Shaping a nanobody against a bacterial protein domain

Our target is a bacterial large polyvalent protein associated domain-containing protein.

The target sequence: MKTGLLEVMEQVRIYFKENLPKYTVLKIRKKSYHPDDSHLYMAAAKKDDGTYAVWTCWNQKLKSLNHGHYGLQSKEDCEKVMDGFYYSGDSG

The starting nanobody, numbered sequentially rather than by an antibody scheme: QVQLVESGGGLVQPRGSLRLSCAASGFTSSIFEISWYRQAPGKEREMVSTIFPRVDFTNYSDSVKGRFTISRDNAKNTVYLHMNSLKPEDTAVYYCNAYAKFENPWGQGTQVTVSS

Structure prediction before any mutation:
């Protein structure tokens, strides 16, 4: 069951190389939500200017990625942003 | 149905202050981010500030850092933008945006005008 995640991770890196070339992907995380089995993929990335971003997409919509939060100041900020998604959806 | 309603805009003098409100209703899932954006005539909409409700973190654009503060009142499902030391370049329509599971609505906007 790991092949799906690894494939999505590679597609995310290709997406950045093609569409957001000033960013280098540092880390990809996944959150699966109950009970609908939706999957949120999150990427922390560093821009050439030294700022950071967190980018998200839902498992079916890789090419139409709709949300990124840019201009973060550190990797620690990225971790805080990503952690916020792990506590969401539980109160539905 | 999901709604975001901004209020608190108006005409204010330079160096003045305003508090904008964004009231959220109808959300069926947790909100990941609530942001303020602004758009001046002829310009692209830009991020002003974001609050992340599930973590102790807020972010600001460089142009407002130190002058604006974003805060949240969970009991009222309302996010505030406290704007201090206002400048003419802060003149814009201010929009609230929320990023939630499967929902990313915008408010209708509230006009802020800073004039001498």
């Amino acid at each position: 069951m790991k092949t799906g995640l690894l494939e999505v991770m590679e597609q995310v890196r290709i997406y950045f190389k093609e569409n957001l070339p000033k960013y280098t992907v540092l880390k990809i995380r996944k959150k699966s939500y109950h009970p609908d089995d939706s999957h949120l993929y999150m990427a922390a990335a560093k821009k050439d200017d030294g700022t950071y971003a967190v980018w998200t997409c839902w498992n079916q919509k890789l090419k139409s990625l709709n949300h990124g939060h840019y201009g973060l100041q550190s990797k620690e900020d990225c971790e805080k942003v990503m952690d916020g998604f792990y506590y969401s959806g539980d109160s539905g | 149905q999901v709604q975001l309603v901004e209020s608190g805009g108006g005409l204010v003098q330079p160096r003045g202050s305003l508090r904008l409100s964004c009231a959220a209703s109808g959300f069926t899932s947790s909100i990941f981010e609530i942001s303020w954006y602004r758009q001046a005539p002829g310009k692209e909409r830009e991020m002003v500030s974001t609050i992340f409700p599930r973590v102790d973190f807020t972010n600001y654009s460089d142009s407002v850092k130190g002058r604006f503060t974003i805060s949240r009142d969970n009991a009222k499902n309302t996010v505030y933008l406290h704007m201090n030391s206002l400048k003419p370049e802060d003149t814009a329509v201010y929009y609230c945006n929320a990023y939630a599971k499967f929902e990313n609505p915008w408010g209708q906007g509230t006009q802020v005008t800073v004039s001498s």

Every structure and outcome here is a computed prediction, untested at the bench.

We begin with Ser30Tyr + Phe57Ile, a variant predicted to bind less tightly than the starting design, our baseline. In CDR2, Phe57 rests against the target's Leu72, Asp77, Lys80 and Val81, while the smaller isoleucine reaches only Asp77 and Lys80. In CDR1, Tyr30 still touches target Ser88 but loses serine's hydrogen bond to the Gly89 backbone. Either loss could be responsible, and we keep neither substitution.

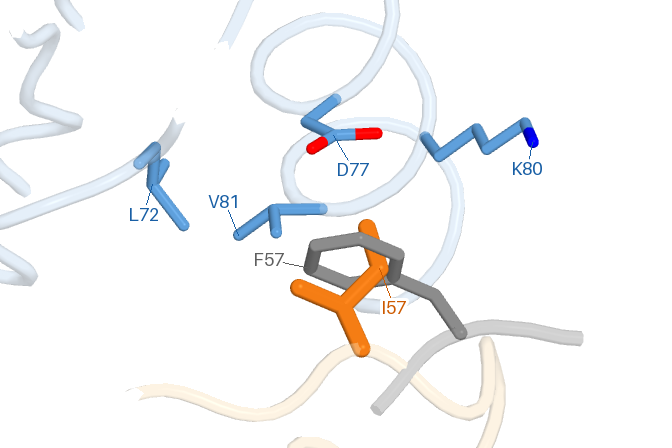
Phe57Ile beside target Leu72, Asp77, Lys80 and Val81, with the old side chain gray, the new one orange and target residues blue. Throughout, dashed lines are the polar contacts of just the one model drawn; the text goes by what most predictions agree on, which may be fewer bonds.

Next comes Arg54Asn, which in silico looks like an upgrade. Both side chains lie against target Gly84 and Tyr87, but the hydrogen bond moves from the backbone of Tyr87 to that of Gly84. A short amide probably meets this helix end more easily than a long, flexible arginine. This becomes the baseline.

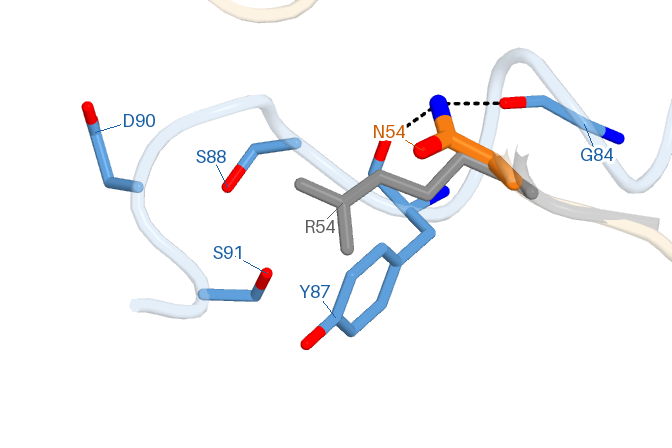
Arg54Asn with target Gly84, Tyr87 and Ser88.

Modelling Thr50Lys + Phe52Leu suggests much poorer binding. Both CDR2 positions still touch target His69, and Leu52 still meets Val81. Nearby, however, the binder's Glu33 loses its hydrogen bond to target His67, and its Asn54 lets go of Gly84. Adding a charge and removing a ring may unsettle the neighbors, though we cannot divide the blame.

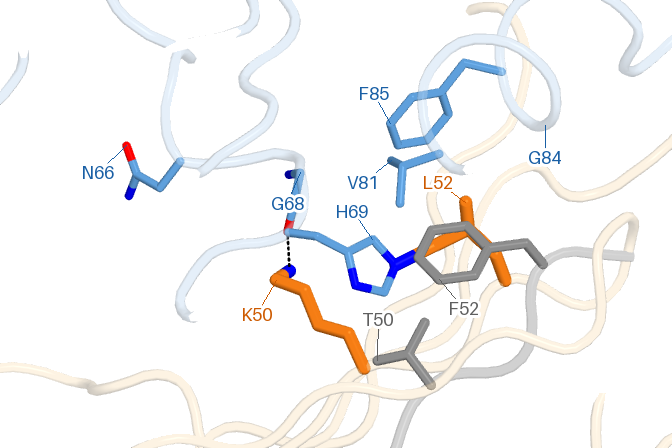
Thr50Lys + Phe52Leu with target His69, Val81 and Gly84.

The Thr28Val + Phe102Leu variant is expected to bind less tightly than the baseline. Position 28, in CDR1, has no lasting target contact either way. In CDR3, leucine holds on to target Trp58 but gives up the ring's contact with Ser38. The binder's Asn54 and Asn59 also lose their hydrogen bonds, so we set the pair aside.

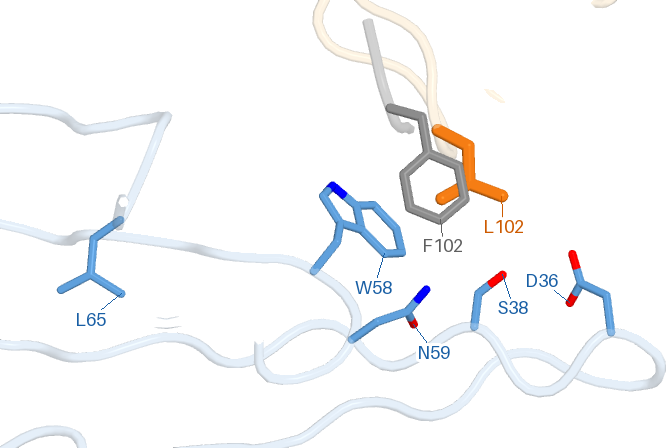
Phe102Leu with target Ser38 and Trp58.

Now take Thr28Val + Pro53Phe + Lys101Pro + Phe102Leu, which computationally looks like an upgrade. Lys101 had a salt bridge to target Asp36, a hydrogen bond to Ser38 and contacts with Tyr33 and Trp58. Pro101 keeps only Trp58, as does Leu102, and positions 28 and 53 stay off the target. Meanwhile, the binder's Phe32 gains target Tyr33 and Tyr87, and its Ser30 forms a backbone hydrogen bond to Tyr87.

Compare the previous trial, and the difference must come from Pro53Phe, Lys101Pro or both. Moving prolines may reshape the loops enough to outweigh a lost salt bridge. All four substitutions enter the baseline.

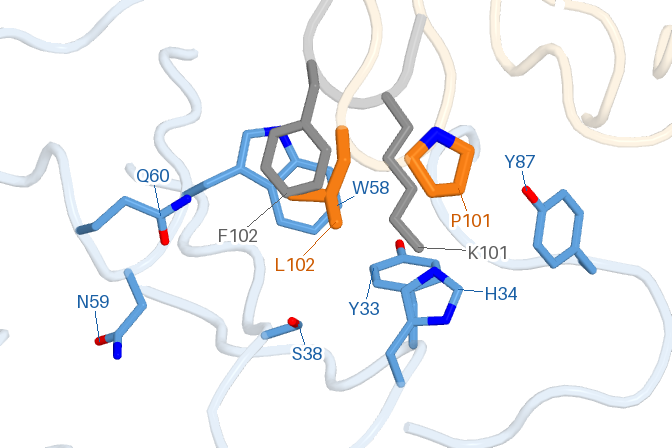
Lys101Pro + Phe102Leu with target Tyr33, Ser38 and Trp58.

For Glu33Asp + Asp56Asn, the calculation suggests better binding. The binder's Glu33 was hydrogen bonding to both target His67 and His69, whereas the shorter aspartate concentrates on His69. The binder's Asn104 now bonds to His67, and its Tyr99 settles against His69. Position 56 merely gives up a glancing contact with target Lys80. Sharing out the histidines may be the benefit, but neither substitution is tried alone. We carry both forward.

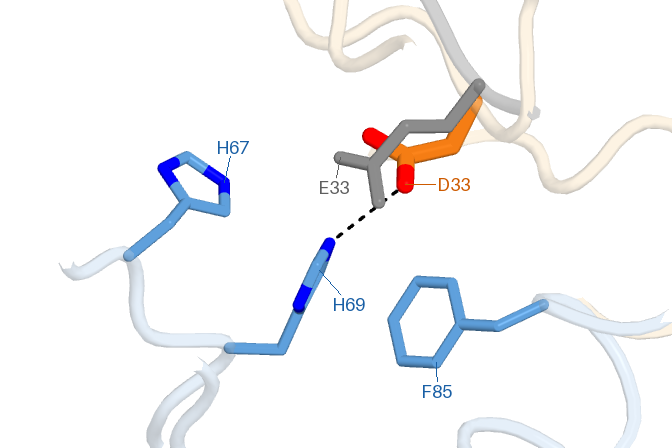
Glu33Asp with target His67, His69 and Phe85.

By itself, Phe52Arg is predicted to bind far less tightly than the baseline. Phenylalanine sits against target His69 and Val81. With arginine we get no reliable docking arrangement, so there are no new contacts to read. Burying a charge beside valine is plausibly costly.

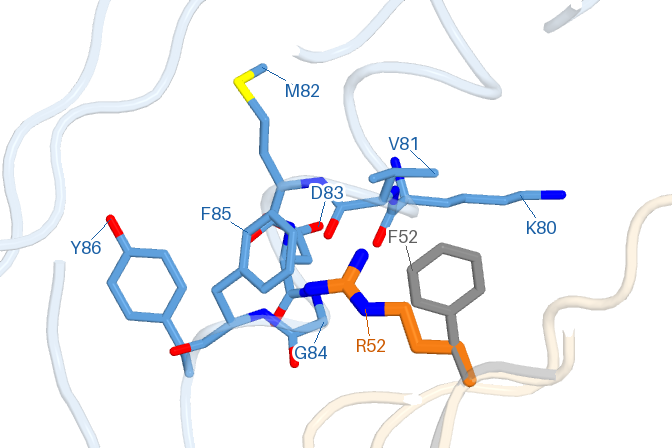
Phe52Arg laid onto the baseline's pose, near target Val81, Gly84 and Phe85.

At the same position, Phe52Ile looks like a downgrade in silico. Isoleucine keeps target Val81 but misses His69. The binder's Tyr99 also leaves His69, and its Asn104 loses the bond to His67. Being hydrophobic, it seems, is not enough here.

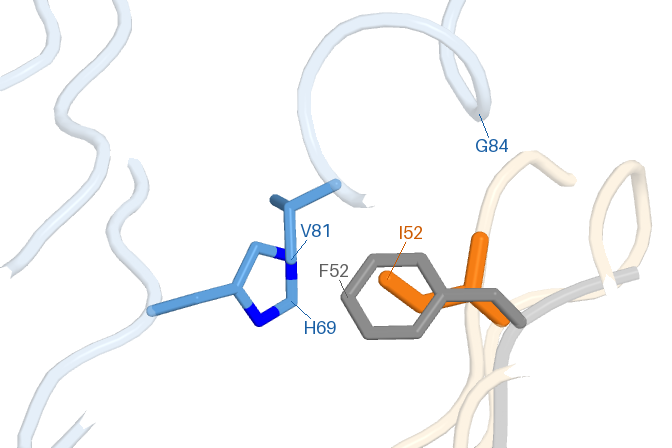
Phe52Ile with target His69, Val81 and Gly84.

Modelling the reversion Val28Thr suggests poorer binding. Neither residue makes sustained contact with the target, so local contacts do not explain this. Further along CDR1, Ser30 loses its bond to target Tyr87, and Phe32 trades target Tyr33 for Tyr86. Valine may help indirectly by setting the loop's shape, and it stays.

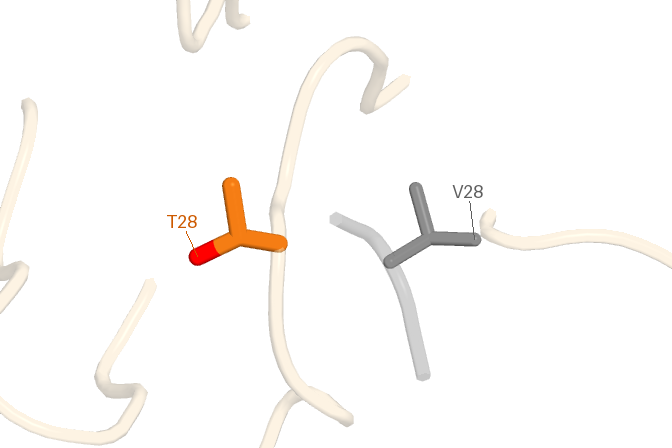
Val28Thr with the baseline binder laid onto the new pose and no target residue close enough to draw.

The Phe32Met + Leu102Ser variant is expected to bind much less tightly. Phe32 nestles among the target's aromatic Tyr33, Trp58, Phe85 and Tyr87, and methionine retains only Phe85. Ser102 leaves Trp58 and just brushes Leu65. Both substitutions uncover the tryptophan, a likely cost for so large a nonpolar surface.

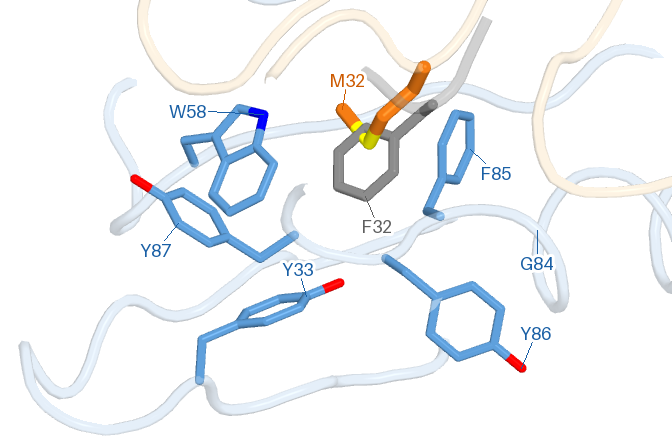
Phe32Met with target Tyr33, Trp58, Phe85 and Tyr87.

Checked in silico, Ser30Ile + Asn54Gln + Val55Ile + Phe57Pro looks like a severe downgrade. In the baseline, these positions supply hydrogen bonds to target Tyr87 and Gly84, along with packing down the helix from Asp77 to Gly84. The variant has no trustworthy placement. Proline at 57 removes a ring and a backbone hydrogen bond donor, but it is only one suspect.

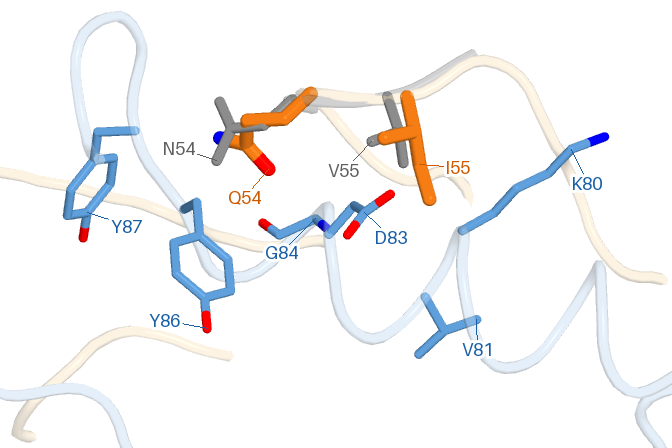
Asn54Gln + Val55Ile laid onto the baseline's pose, near target Asp83 and Gly84.

For Asp33Tyr + Leu102Asn, the model suggests much poorer binding. The binder's new Tyr33 keeps the hydrogen bond to target His69 and adds Phe85, though the binder's Tyr99 comes off His69. Asn102 swaps packing on target Trp58 for hydrogen bonds to Asp36 and Ser38. These may gain little, since exposed polar groups already bond well with water.

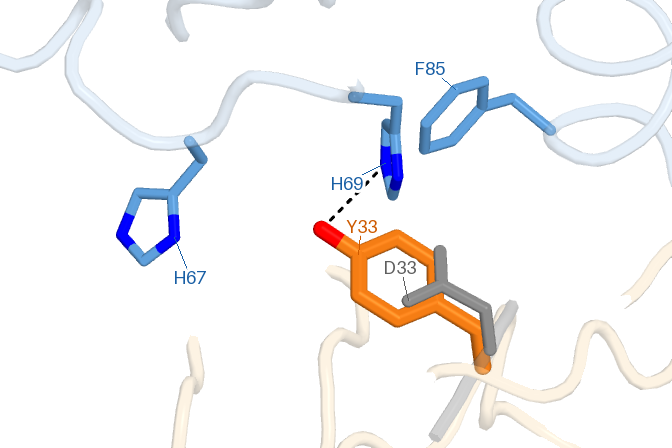
Asp33Tyr with target His67, His69 and Phe85.

Taken alone, Phe52Leu is predicted to bind less tightly than the baseline. Like isoleucine, leucine holds target Val81 and loses His69, and again the binder's Tyr99 and Asn104 lose contacts with the histidines. Across the replacements at 52, the inference is that a flat aromatic ring suits this spot best.

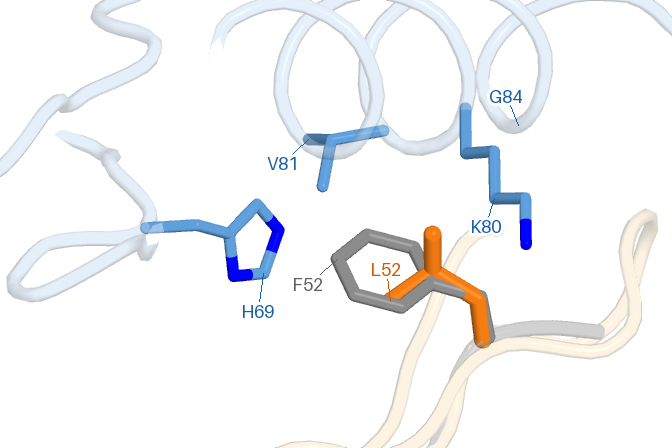
Phe52Leu with target His69 and Val81.

The pair Leu102Tyr + Asn104Glu looks, computationally, like a large downgrade. Tyr102 stays on target Trp58 and adds hydrogen bonds to the target's Ser38 and Asn59. Glu104 keeps the bond to His67 and also leans against it, while the binder's Tyr99 moves from His69 to Thr56. The contacts look richer and do not explain the drop.

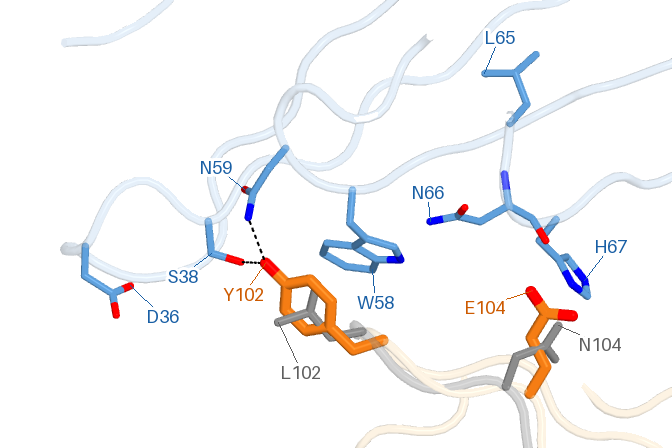
Leu102Tyr + Asn104Glu with target Ser38, Trp58, Asn59 and His67.

Modelling Leu102Tyr on its own suggests poorer binding. Tyrosine keeps target Trp58 and gains a hydrogen bond to Ser38, but CDR1 loses its contacts with target Tyr87 through Ser30 and with target Tyr33 through Phe32. The penalty is milder than in the previous trial, which implies that Glu104 adds a cost there.

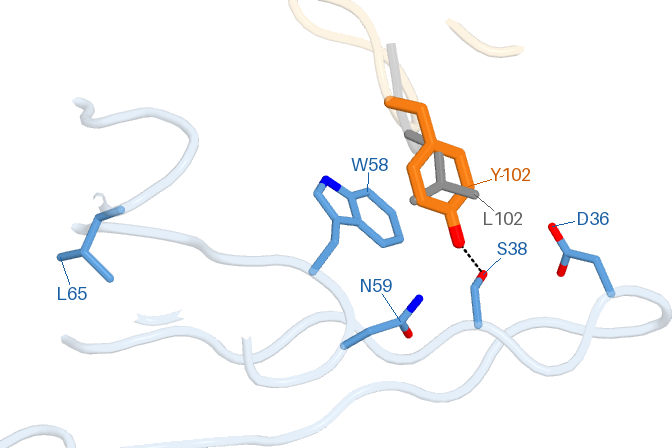
Leu102Tyr with target Ser38 and Trp58.

The Leu102Tyr + Asn104Tyr variant is computed to bind far less tightly. Tyr102 spreads over the target's Trp58, Asn59 and Leu65. Tyr104 lies on Asn66 and His67, but its hydrogen bond goes to the Leu65 backbone instead of His67, and CDR1 suffers the same losses. Alongside Tyr102, then, both larger residues at 104 fare worse than asparagine, perhaps through crowding.

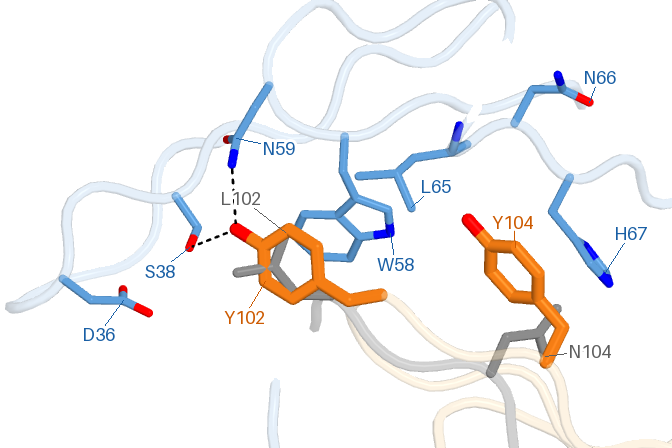
Leu102Tyr + Asn104Tyr with target Trp58, Asn59, Leu65 and His67.

Restoring starting residues with Val28Thr + Phe53Pro + Asn54Arg + Leu102Phe looks like a steep downgrade in silico. Positions 28 and 53 remain off the target, and Phe102 keeps Trp58. Arg54 gives up the bond to Gly84 and rests on Tyr86. The binder shifts, and its Phe32 loses target Tyr33 and Trp58. This agrees with the single trials at 28 and 54, without isolating a cause.

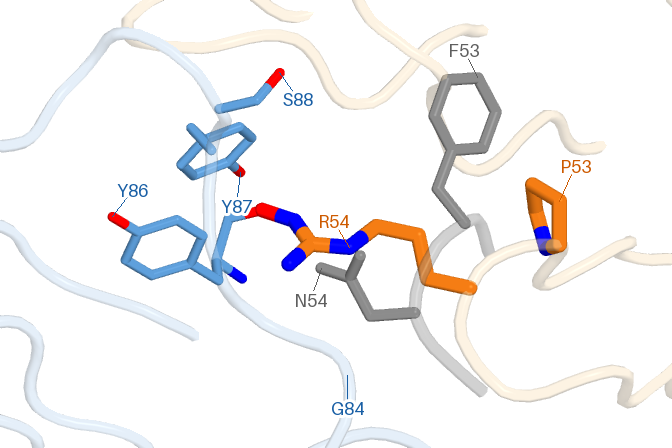
Phe53Pro + Asn54Arg with target Gly84, Tyr86 and Tyr87.

For Ser29Leu + Ser30Val + Leu102Thr + Asn104Tyr, the prediction is much poorer binding. The baseline serines meet target Tyr87, Ser29 only faintly, while Leu102 covers Trp58 and Asn104 bonds to His67. None of the replacements keeps a stable contact, and the binder docks differently. Disturbing CDR1 and CDR3 together may remove too many anchors.

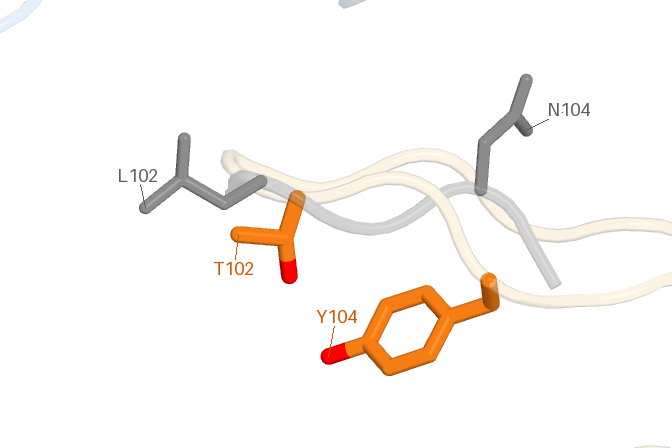
Leu102Thr + Asn104Tyr with the baseline binder laid onto the new pose and no target residue close enough to draw.

That leaves the baseline from the sixth trial as our best design, with a confidently modelled interface and predicted binding far better than the start. It carries Thr28Val + Glu33Asp + Pro53Phe + Arg54Asn + Asp56Asn + Lys101Pro + Phe102Leu.

Its sequence: QVQLVESGGGLVQPRGSLRLSCAASGFVSSIFDISWYRQAPGKEREMVSTIFFNVNFTNYSDSVKGRFTISRDNAKNTVYLHMNSLKPEDTAVYYCNAYAPLENPWGQGTQVTVSS

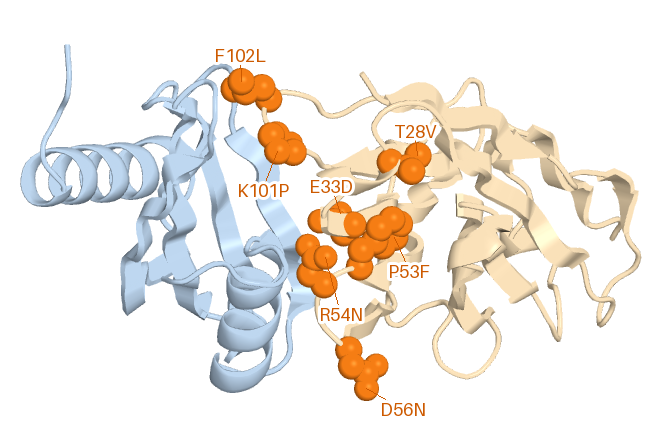
The whole final complex, with the target pale blue, the binder pale orange and side chains that differ from the start as orange spheres.

So what does this target want? The predictions favor nonpolar cover for its aromatic patch, with the binder's Phe32 among the rings and Pro101 and Leu102 on target Trp58. They favor aromatic rings at binder positions 52 and 57 along the helix bearing Val81, with the firmest evidence at 52. At target His67 and His69, they favor the short polar Asp33 and Asn104 alongside the binder's Tyr99. Near the helix end, they favor Asn54 bonding to the target's Gly84 backbone, with Ser30 reaching Tyr87. Val28 is worth keeping too, although it stays off the target.

The same predictions argue against charged or aliphatic residues at 52, arginine at 54, and tyrosine at 102. Small polar residues at 102 and larger ones at 104 also fare badly, though only ever in combination. Above all, be wary of chasing extra hydrogen bonds at the edge, because here the models repeatedly prefer simple nonpolar packing against Trp58.